Interviewer: The target is RimP, a ribosome assembly cofactor from an uncultured Alistipes species. Its sequence is: MIDTEQITKIVEERMEGTDLFLVSVHRSPADELEIVVDSDTTVGLDACVELSRAVNEALEAEGEDVELTVCSAGVGRPLSLPRQYRKMVGRRVDVVTSDGGKLTAELADYSEPDGTLVLRYEEKVLPEGKKRKVLVVRERTVALQELASVCEHLDFK

The starting design is an 89-residue minibinder: SKEEIERLKKLFKKAVKKVLEVGGVPESEEEIREFFEENFEKVAENVLKRGFSSDEESINYMVQLLVELGKDLPGFYFYLRRPRKSDLQ

The predicted pose of the binder on its target:
């Protein structure tokens, strides 16, 4: 029986010499195996197809009969690895805090040693004695532990 | 610019073709294609904001956006799923 450590080795060997990296390997109790990869640039479908073929061959060699999915982290998955946060610096993200608060902001910085993000966003505030709100730029340093998810912001709605 | 939009339309057609080929042969292929084409402007806007340096990177990102758009559509396959051999009976 092949375990997730062995699958990880197979996938990482096939990604040597590329900018692809492994995000997650998950095997459900129903023998559904999901492998998620990402890239410093973009992940092409051909890369996912080749990885799927390679993993399936290894599974067949071990006599495993599982449902296999190999996919890109793409644009819809929450960020989880330092390398993913680093590539998103300078871009807009949608943040959900652990208490359910929501914020769209620029990811101004990421500190791996501190486990923190610097979020930059605009806020409408009503200055004292004024009738109209103005936009003020705010920066907020948050610990990753305070966040439920961080996703790339897309202008889909 | 007009030249950039025309270039992005060409790349978008390639991205749609790639997504539909990987997703199998959906019963609603024409409807899914029309839905994707209705979203060209949103896809193109997101690509322009990223500022990719190559057509290949732009196409790959468009594919990711189309997969995200399409995952809630009826009859659209989630790509790269290999079923169990025992389920293929």
């Amino acid at each position: 029986m092949i375990d997730t450590e062995q699958i990880t080795k197979i996938v990482e060997e096939r990604m040597e010499g590329t900018d692809l990296f492994l995000v997650s390997v998950h095997r459900s109790p129903a023998d559904e195996l999901e492998i998620v990869v990402d890239s410093d640039t973009t992940v092409g479908l051909d890369a996912c197809v080749e990885l799927s073929r390679a993993v399936n061959e290894a599974l067949e060699a071990e006599g495993e009969d599982v449902e296999l999915t190999v996919c890109s982290a793409g644009v819809g998955r929450p960020l989880s690895l330092p390398r993913q946060y680093r590539k998103m610096v300078g871009r807009r993200v949608d943040v959900v805090t652990s208490d359910g608060g929501k914020l769209t902001a620029e990811l101004a910085d990421y500190s791996e040693p501190d486990g923190t993000l610097v979020l930059r966003y605009e806020e409408k505030v009503l200055p004292e004695g004024k009738k109209r709100k103005v936009l003020v730029v705010r920066e907020r340093t948050v610990a990753l532990q305070e966040l439920a998810s961080v996703c790339e912001h897309l202008d889909f709605k | 610019s007009k030249e950039e939009i025309e270039r992005l339309k060409k790349l978008f057609k390639k991205a749609v073709k790639k997504v539909l080929e990987v997703g199998g042969v959906p019963e609603s292929e024409e409807e899914i294609r029309e839905f994707f084409e209705e979203n060209f402007e949103k896809v193109a806007e997101n690509v322009l904001k990223r500022g990719f340096s190559s057509d290949e990177e732009s196409i790959n990102y468009m594919v990711q956006l189309l997969v995200e758009l399409g995952k809630d559509l009826p009859g659209f396959y989630f790509y790269l799923r290999r079923p169990r051999k025992s389920d293929l009976q």

Where does it sit on RimP?

Designer: It covers RimP's helix around L45, the strand from E67 to S72, the loops carrying T42 and V75, and the tail around F156. No experiment stands behind these structures or binding outcomes; they are all computed predictions. Each round is compared with the template, meaning the best design so far.

Interviewer: Is G23->E + V67->E + R82->Q + K85->R tolerated without loss of affinity?

Designer: Yes, and predicted affinity even improves, so this becomes the template. Binder Q82 keeps the arginine's hydrogen bonds to target S52 and the L68 backbone, and its amide suits this polar spot, with new bonds to N56 and the S52 backbone. Binder R85 trades a salt bridge with target E60 for a hydrogen bond to the E64 backbone. Both new glutamates only graze target L45. Q82 plausibly helps, but the four mutations share the credit.

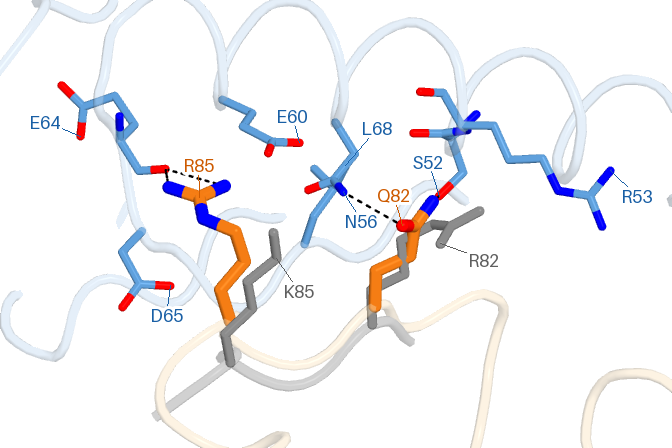
R82->Q + K85->R near target S52, N56, E60 and E64, with old side chains gray, new ones orange and target residues blue. These views use one predicted model apiece and draw its polar contacts as dashes; a bond that most other predictions lack is treated as absent in the text.

Interviewer: Is Y79->G + L80->V expected to enhance or reduce affinity?

Designer: It is expected to enhance it greatly, and both mutations join the template. Where binder L80 rests against target V49, V80 nestles among C48, V49 and S52 and makes a backbone hydrogen bond with V70. Binder F78 also gains contact with target C71. Valine favors strand geometry and glycine removes a bulky, little-used ring, so together they may let the two strands pair more closely.

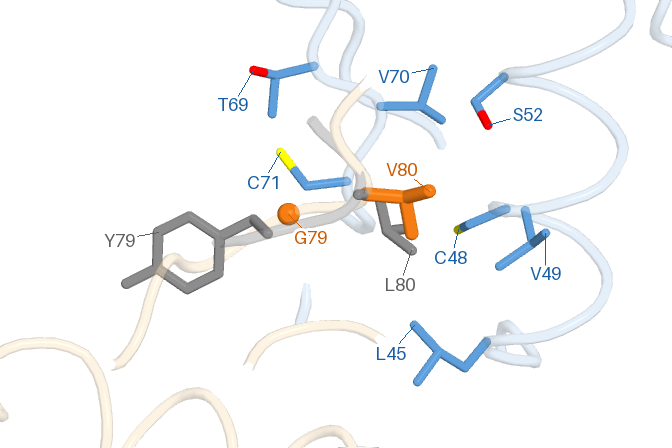
Y79->G + L80->V with target C48, V49, S52, V70 and C71.

Interviewer: Is the E57->D + Q64->M variant a stronger binder?

Designer: No, it is predicted to bind about as well, so the template stays. Binder D57 hydrogen bonds to target T42, which the glutamate only brushes, and binder M64 reaches target T42 and V75 as well as G74. The added contacts bring no evident benefit.

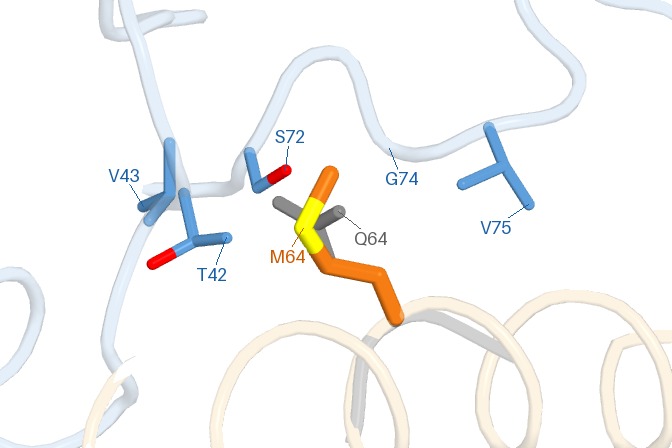
Q64->M with target T42, G74 and V75.

Interviewer: In the model, does E68->L + R81->K tighten or loosen the complex?

Designer: Neither; the modelled complex is about as tight, and the template holds. Binder L68 keeps contact with target V75 but loses F156, while binder K81 gains a hydrogen bond to target T69. Either the changes offset each other or neither matters much.

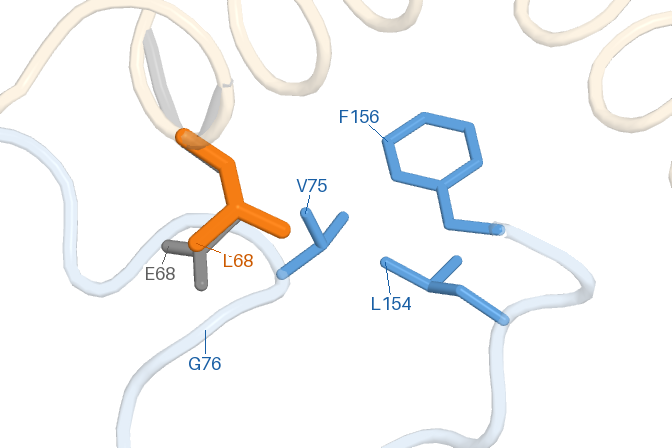
E68->L with target V75, L154 and F156.

Interviewer: If E68->L + L69->R went into the binder, would the complex be more or less stable?

Designer: Far less stable, by prediction. Binder R69 still lies against target F156, but binder L68 only skims target V75, and binder L65 loses its packing there. Since E68->L also appears in the neutral previous round, suspicion falls on R69, which puts a charge into a hydrophobic patch.

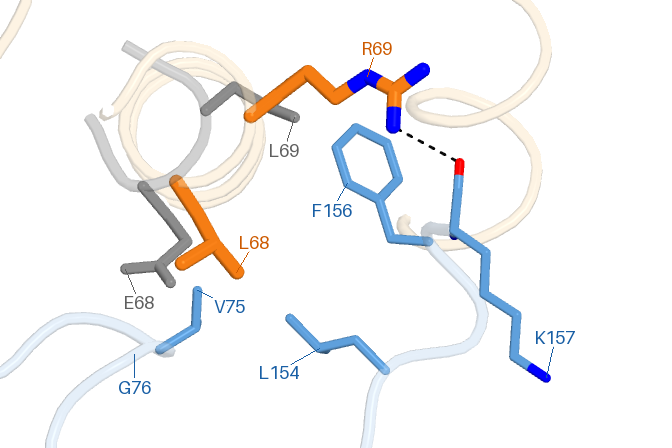
E68->L + L69->R with target V75, L154 and F156.

Interviewer: Is F52->E + V63->I + E67->K + L69->Y tolerated without loss of affinity?

Designer: No, predicted affinity falls sharply, and the binder cannot be placed reliably. In the template, F52, V63 and L69 cover target T42, L45 and F156, respectively. Changing the charge or size of three hydrophobic contacts may spoil the fit, but no single mutation can be blamed.

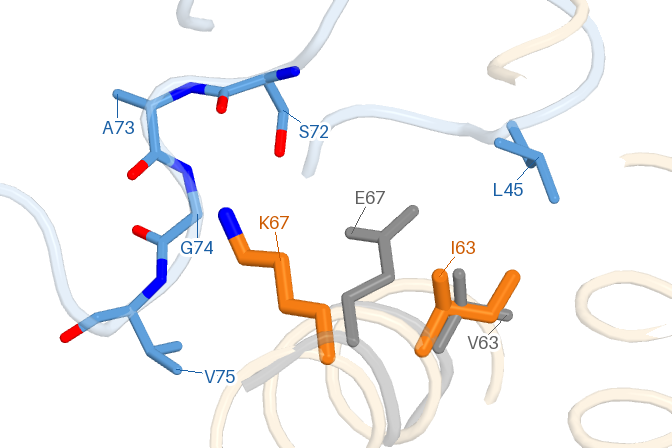
V63->I + E67->K overlaid on the template's pose, near target L45, S72 and V75.

Interviewer: Is Y61->F + E68->P + L69->F + V80->Q expected to enhance or reduce affinity?

Designer: It is expected to reduce it greatly. Without the hydroxyl, binder F61 loses the hydrogen bond to target E152. Binder Q80 keeps its backbone pairing but loses target C48, while binder F69 still meets target F156. Proline at 68 scarcely reaches target V75 and may distort the binder's third helix. Any of these could contribute.

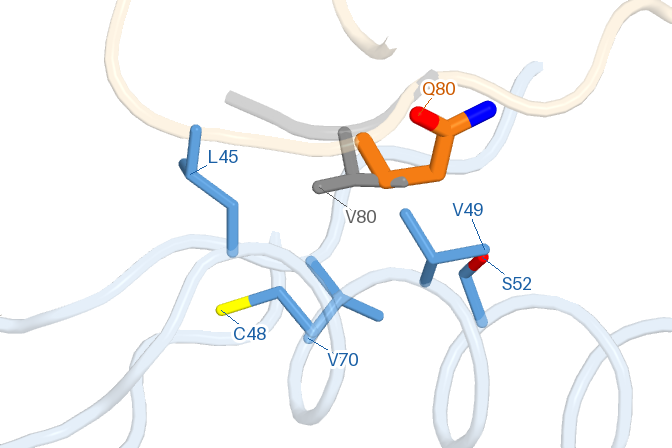
V80->Q with target C48, V49, S52 and V70.

Interviewer: Is the K13->E + N46->E variant a stronger binder?

Designer: No, its computed binding is about the same, and it is not kept. Binder position 13 makes no lasting target contact either way. Binder E46 retains the hydrogen bond to target D155's backbone and adds packing against L154 and F156, but repulsion from D155 may cancel that gain.

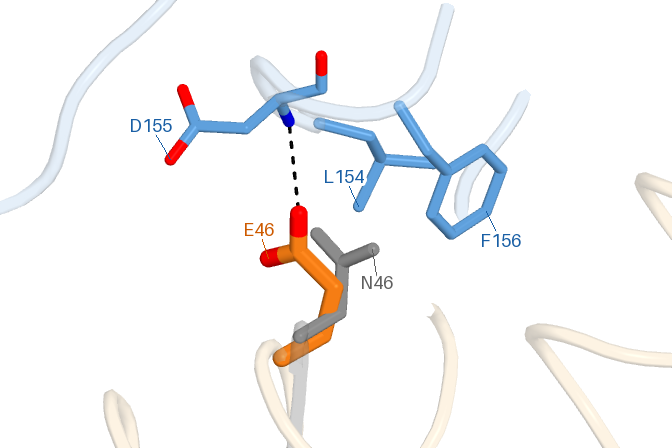
N46->E with target L154, D155 and F156.

Interviewer: Does Q64->L + F78->H tighten or loosen the modelled complex?

Designer: Neither, in the model, so the template stands. Leucine shifts binder position 64 from target G74 to V75, and the histidine ring sits against target C71 as the phenylalanine does. Both positions seem to allow some variety.

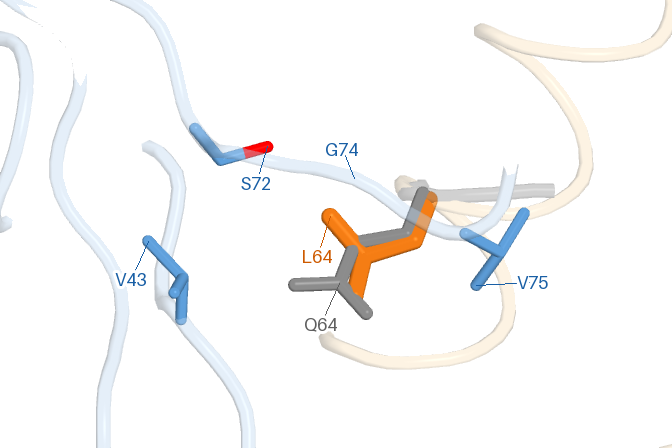
Q64->L with target S72, G74 and V75.

Interviewer: With Y61->T + E68->A + V80->S + S86->K, would the complex be more or less stable?

Designer: Less stable, the prediction says. Binder T61 loses the tyrosine's contacts with target V75 and E152, and binder A68 gives up packing against target V75 and F156. Binder S80 keeps the strand pairing and hydrogen bonds to target S52, while binder K86 holds target D65 through its backbone alone. The smaller side chains probably leave the hydrophobic surface less well covered.

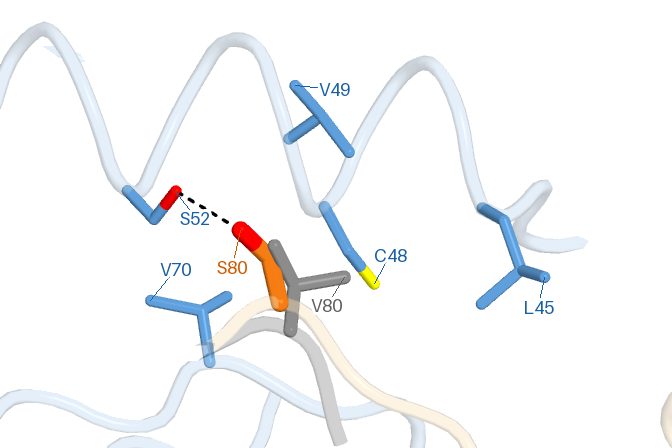
V80->S with target C48, V49, S52 and V70.

Interviewer: Is Q64->N + L65->E + V80->I + R81->N tolerated without loss of affinity?

Designer: No, the predicted loss is large, and no trustworthy binding arrangement emerges. The template's L65 touches target V75, L154 and F156, so a carboxylate there would be costly to bury. That is a likely cause, though the other three mutations cannot be cleared.

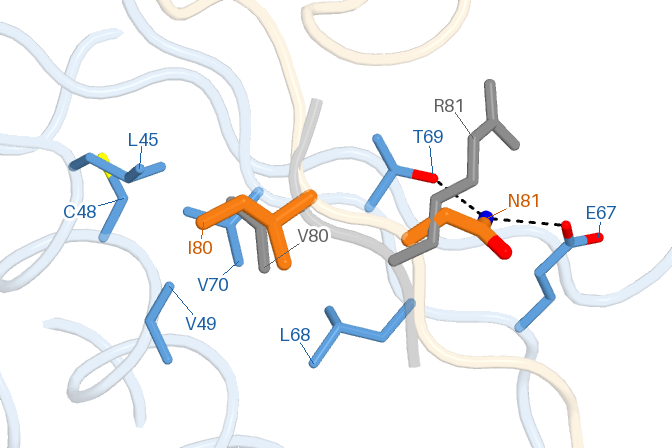
V80->I + R81->N overlaid on the template's pose, near target V49, E67, T69 and V70.

Interviewer: Is R50->Y + E68->R expected to enhance or reduce affinity?

Designer: It is expected to do neither, leaving the template unchanged. Binder Y50 still leans on target R91 and removes the repulsion with it, but forfeits the salt bridge to target E152, perhaps an even trade. Binder R68 lies along target V75, G76 and L154, which suggests that this position needs no particular charge.

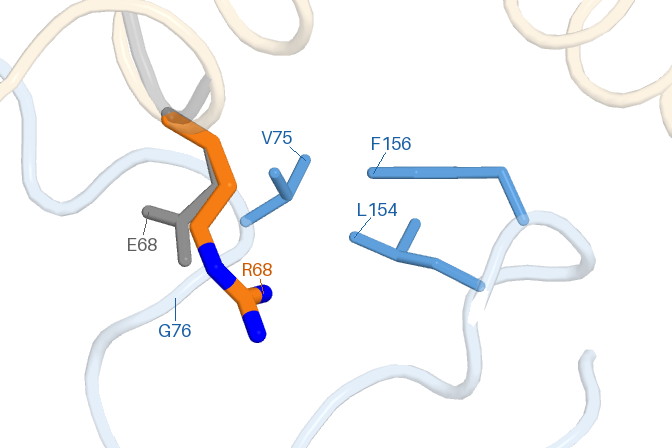
E68->R with target V75, G76 and L154.

Interviewer: Is the N46->Q + P83->M + R84->Y + R85->K variant a stronger binder?

Designer: No, it is predicted to be weaker. Binder Q46 keeps the bond to target D155. Binder Y84 hydrogen bonds to the backbone of target D31 and E67 instead of A30 and D65, and binder K85 loses its backbone bond to target D65. Removing the proline may also make this binder loop floppier, though the effects cannot be separated.

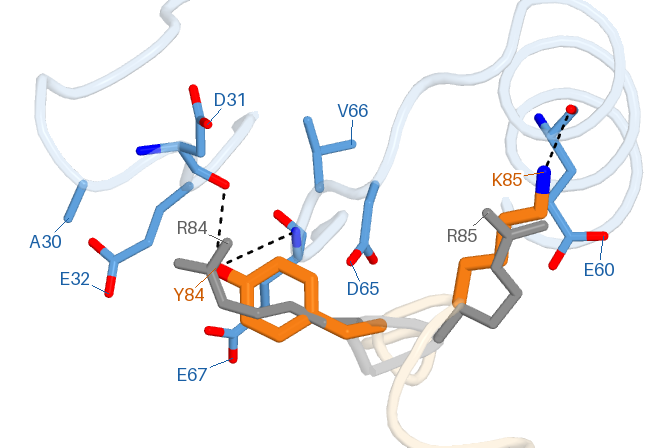
R84->Y + R85->K with target A30, D31, D65 and E67.

Interviewer: In the model, does R50->K + F52->Y tighten or loosen the complex?

Designer: Neither; modelled binding hardly moves, and the template stays. Binder K50 preserves the salt bridge with target E152, and binder Y52 covers target T42 as the phenylalanine does. Each swap conserves the chemistry, a positive charge in one case and an aromatic ring in the other.

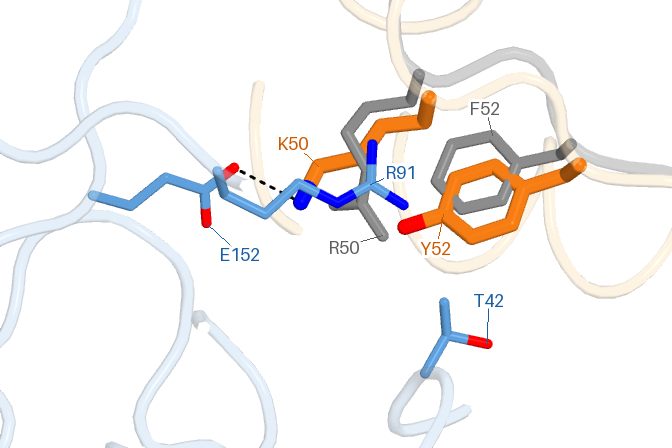
R50->K + F52->Y with target T42, R91 and E152.

Interviewer: If E57->K + E67->L went in, would the complex be more or less stable?

Designer: Much less stable, as computed. Both binder glutamates only brush the target, and their replacements touch it no more. Binder N60 loses its hydrogen bond and packing with target T42, but the contacts don't fully explain so large a drop. The shift toward positive charge may play a part.

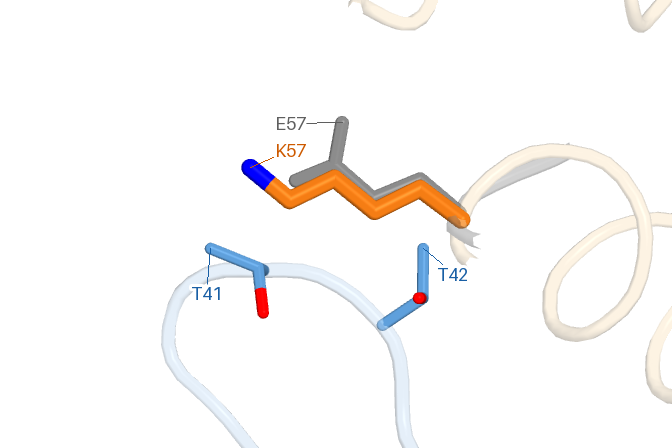
E57->K with target T41 and T42.

Interviewer: Is L69->Y + G79->L tolerated without loss of affinity?

Designer: No, predicted affinity drops steeply, and the binder's placement becomes uncertain. Tyrosine may fit poorly against target F156, while leucine restores bulk beside the target strand at T69 to C71. Either could be responsible.

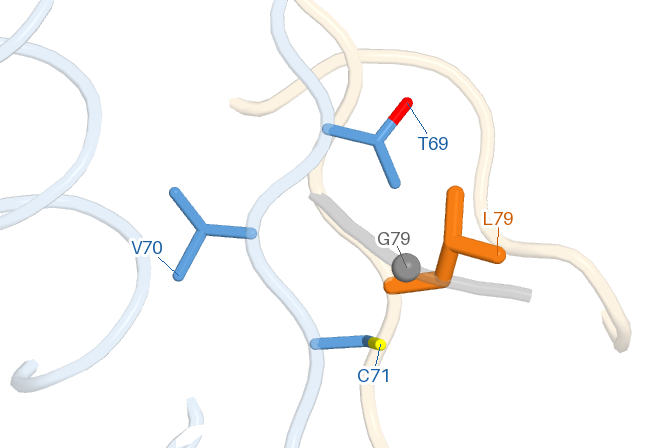
G79->L overlaid on the template's pose, near target T69, V70 and C71.

Interviewer: Which design comes out best?

Designer: The template from the second round, carrying G23->E + V67->E + Y79->G + L80->V + R82->Q + K85->R. It is predicted to bind far better than the start, with a confidently modelled interface. Its sequence is: SKEEIERLKKLFKKAVKKVLEVEGVPESEEEIREFFEENFEKVAENVLKRGFSSDEESINYMVQLLEELGKDLPGFYFGVRQPRRSDLQ

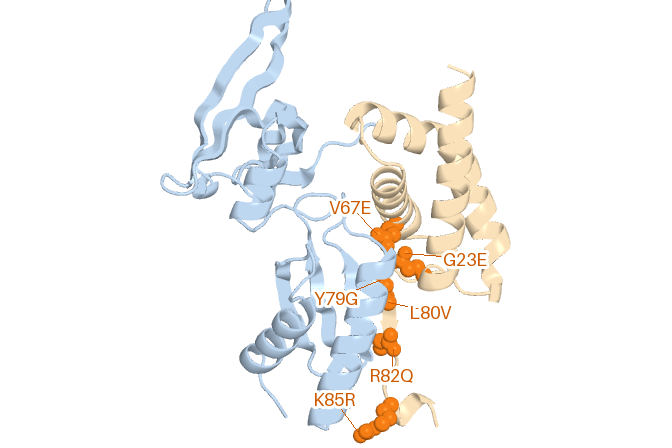
The final complex, with the target pale blue, the binder pale orange and side chains that differ from the start as orange spheres.

Interviewer: So what does this target want from a binder?

Designer: The predictions favor a binder strand that pairs with the backbone of target L68 and V70, with glycine at 79, a compact valine at 80 against the target helix, and glutamine at 82 for target S52 and N56. The following binder loop, P83 to S86, does best when it holds target D65.

They also favor leucines at binder 65 and 69 on the patch formed by target V75, L154 and F156, and tyrosine at 61 to reach target E152. Binder N60 and an aromatic ring at 52 meet target T42, while binder V22 and V63 cover target L45. Binder positions 50, 64 and 68 appear more forgiving.

The predictions disfavor combinations that put charge at binder 65 or 69, add bulk at 69 or 79, introduce proline into the third helix, or remove the acids at both 57 and 67. Because the mutations come in groups, each single-position preference remains an inference.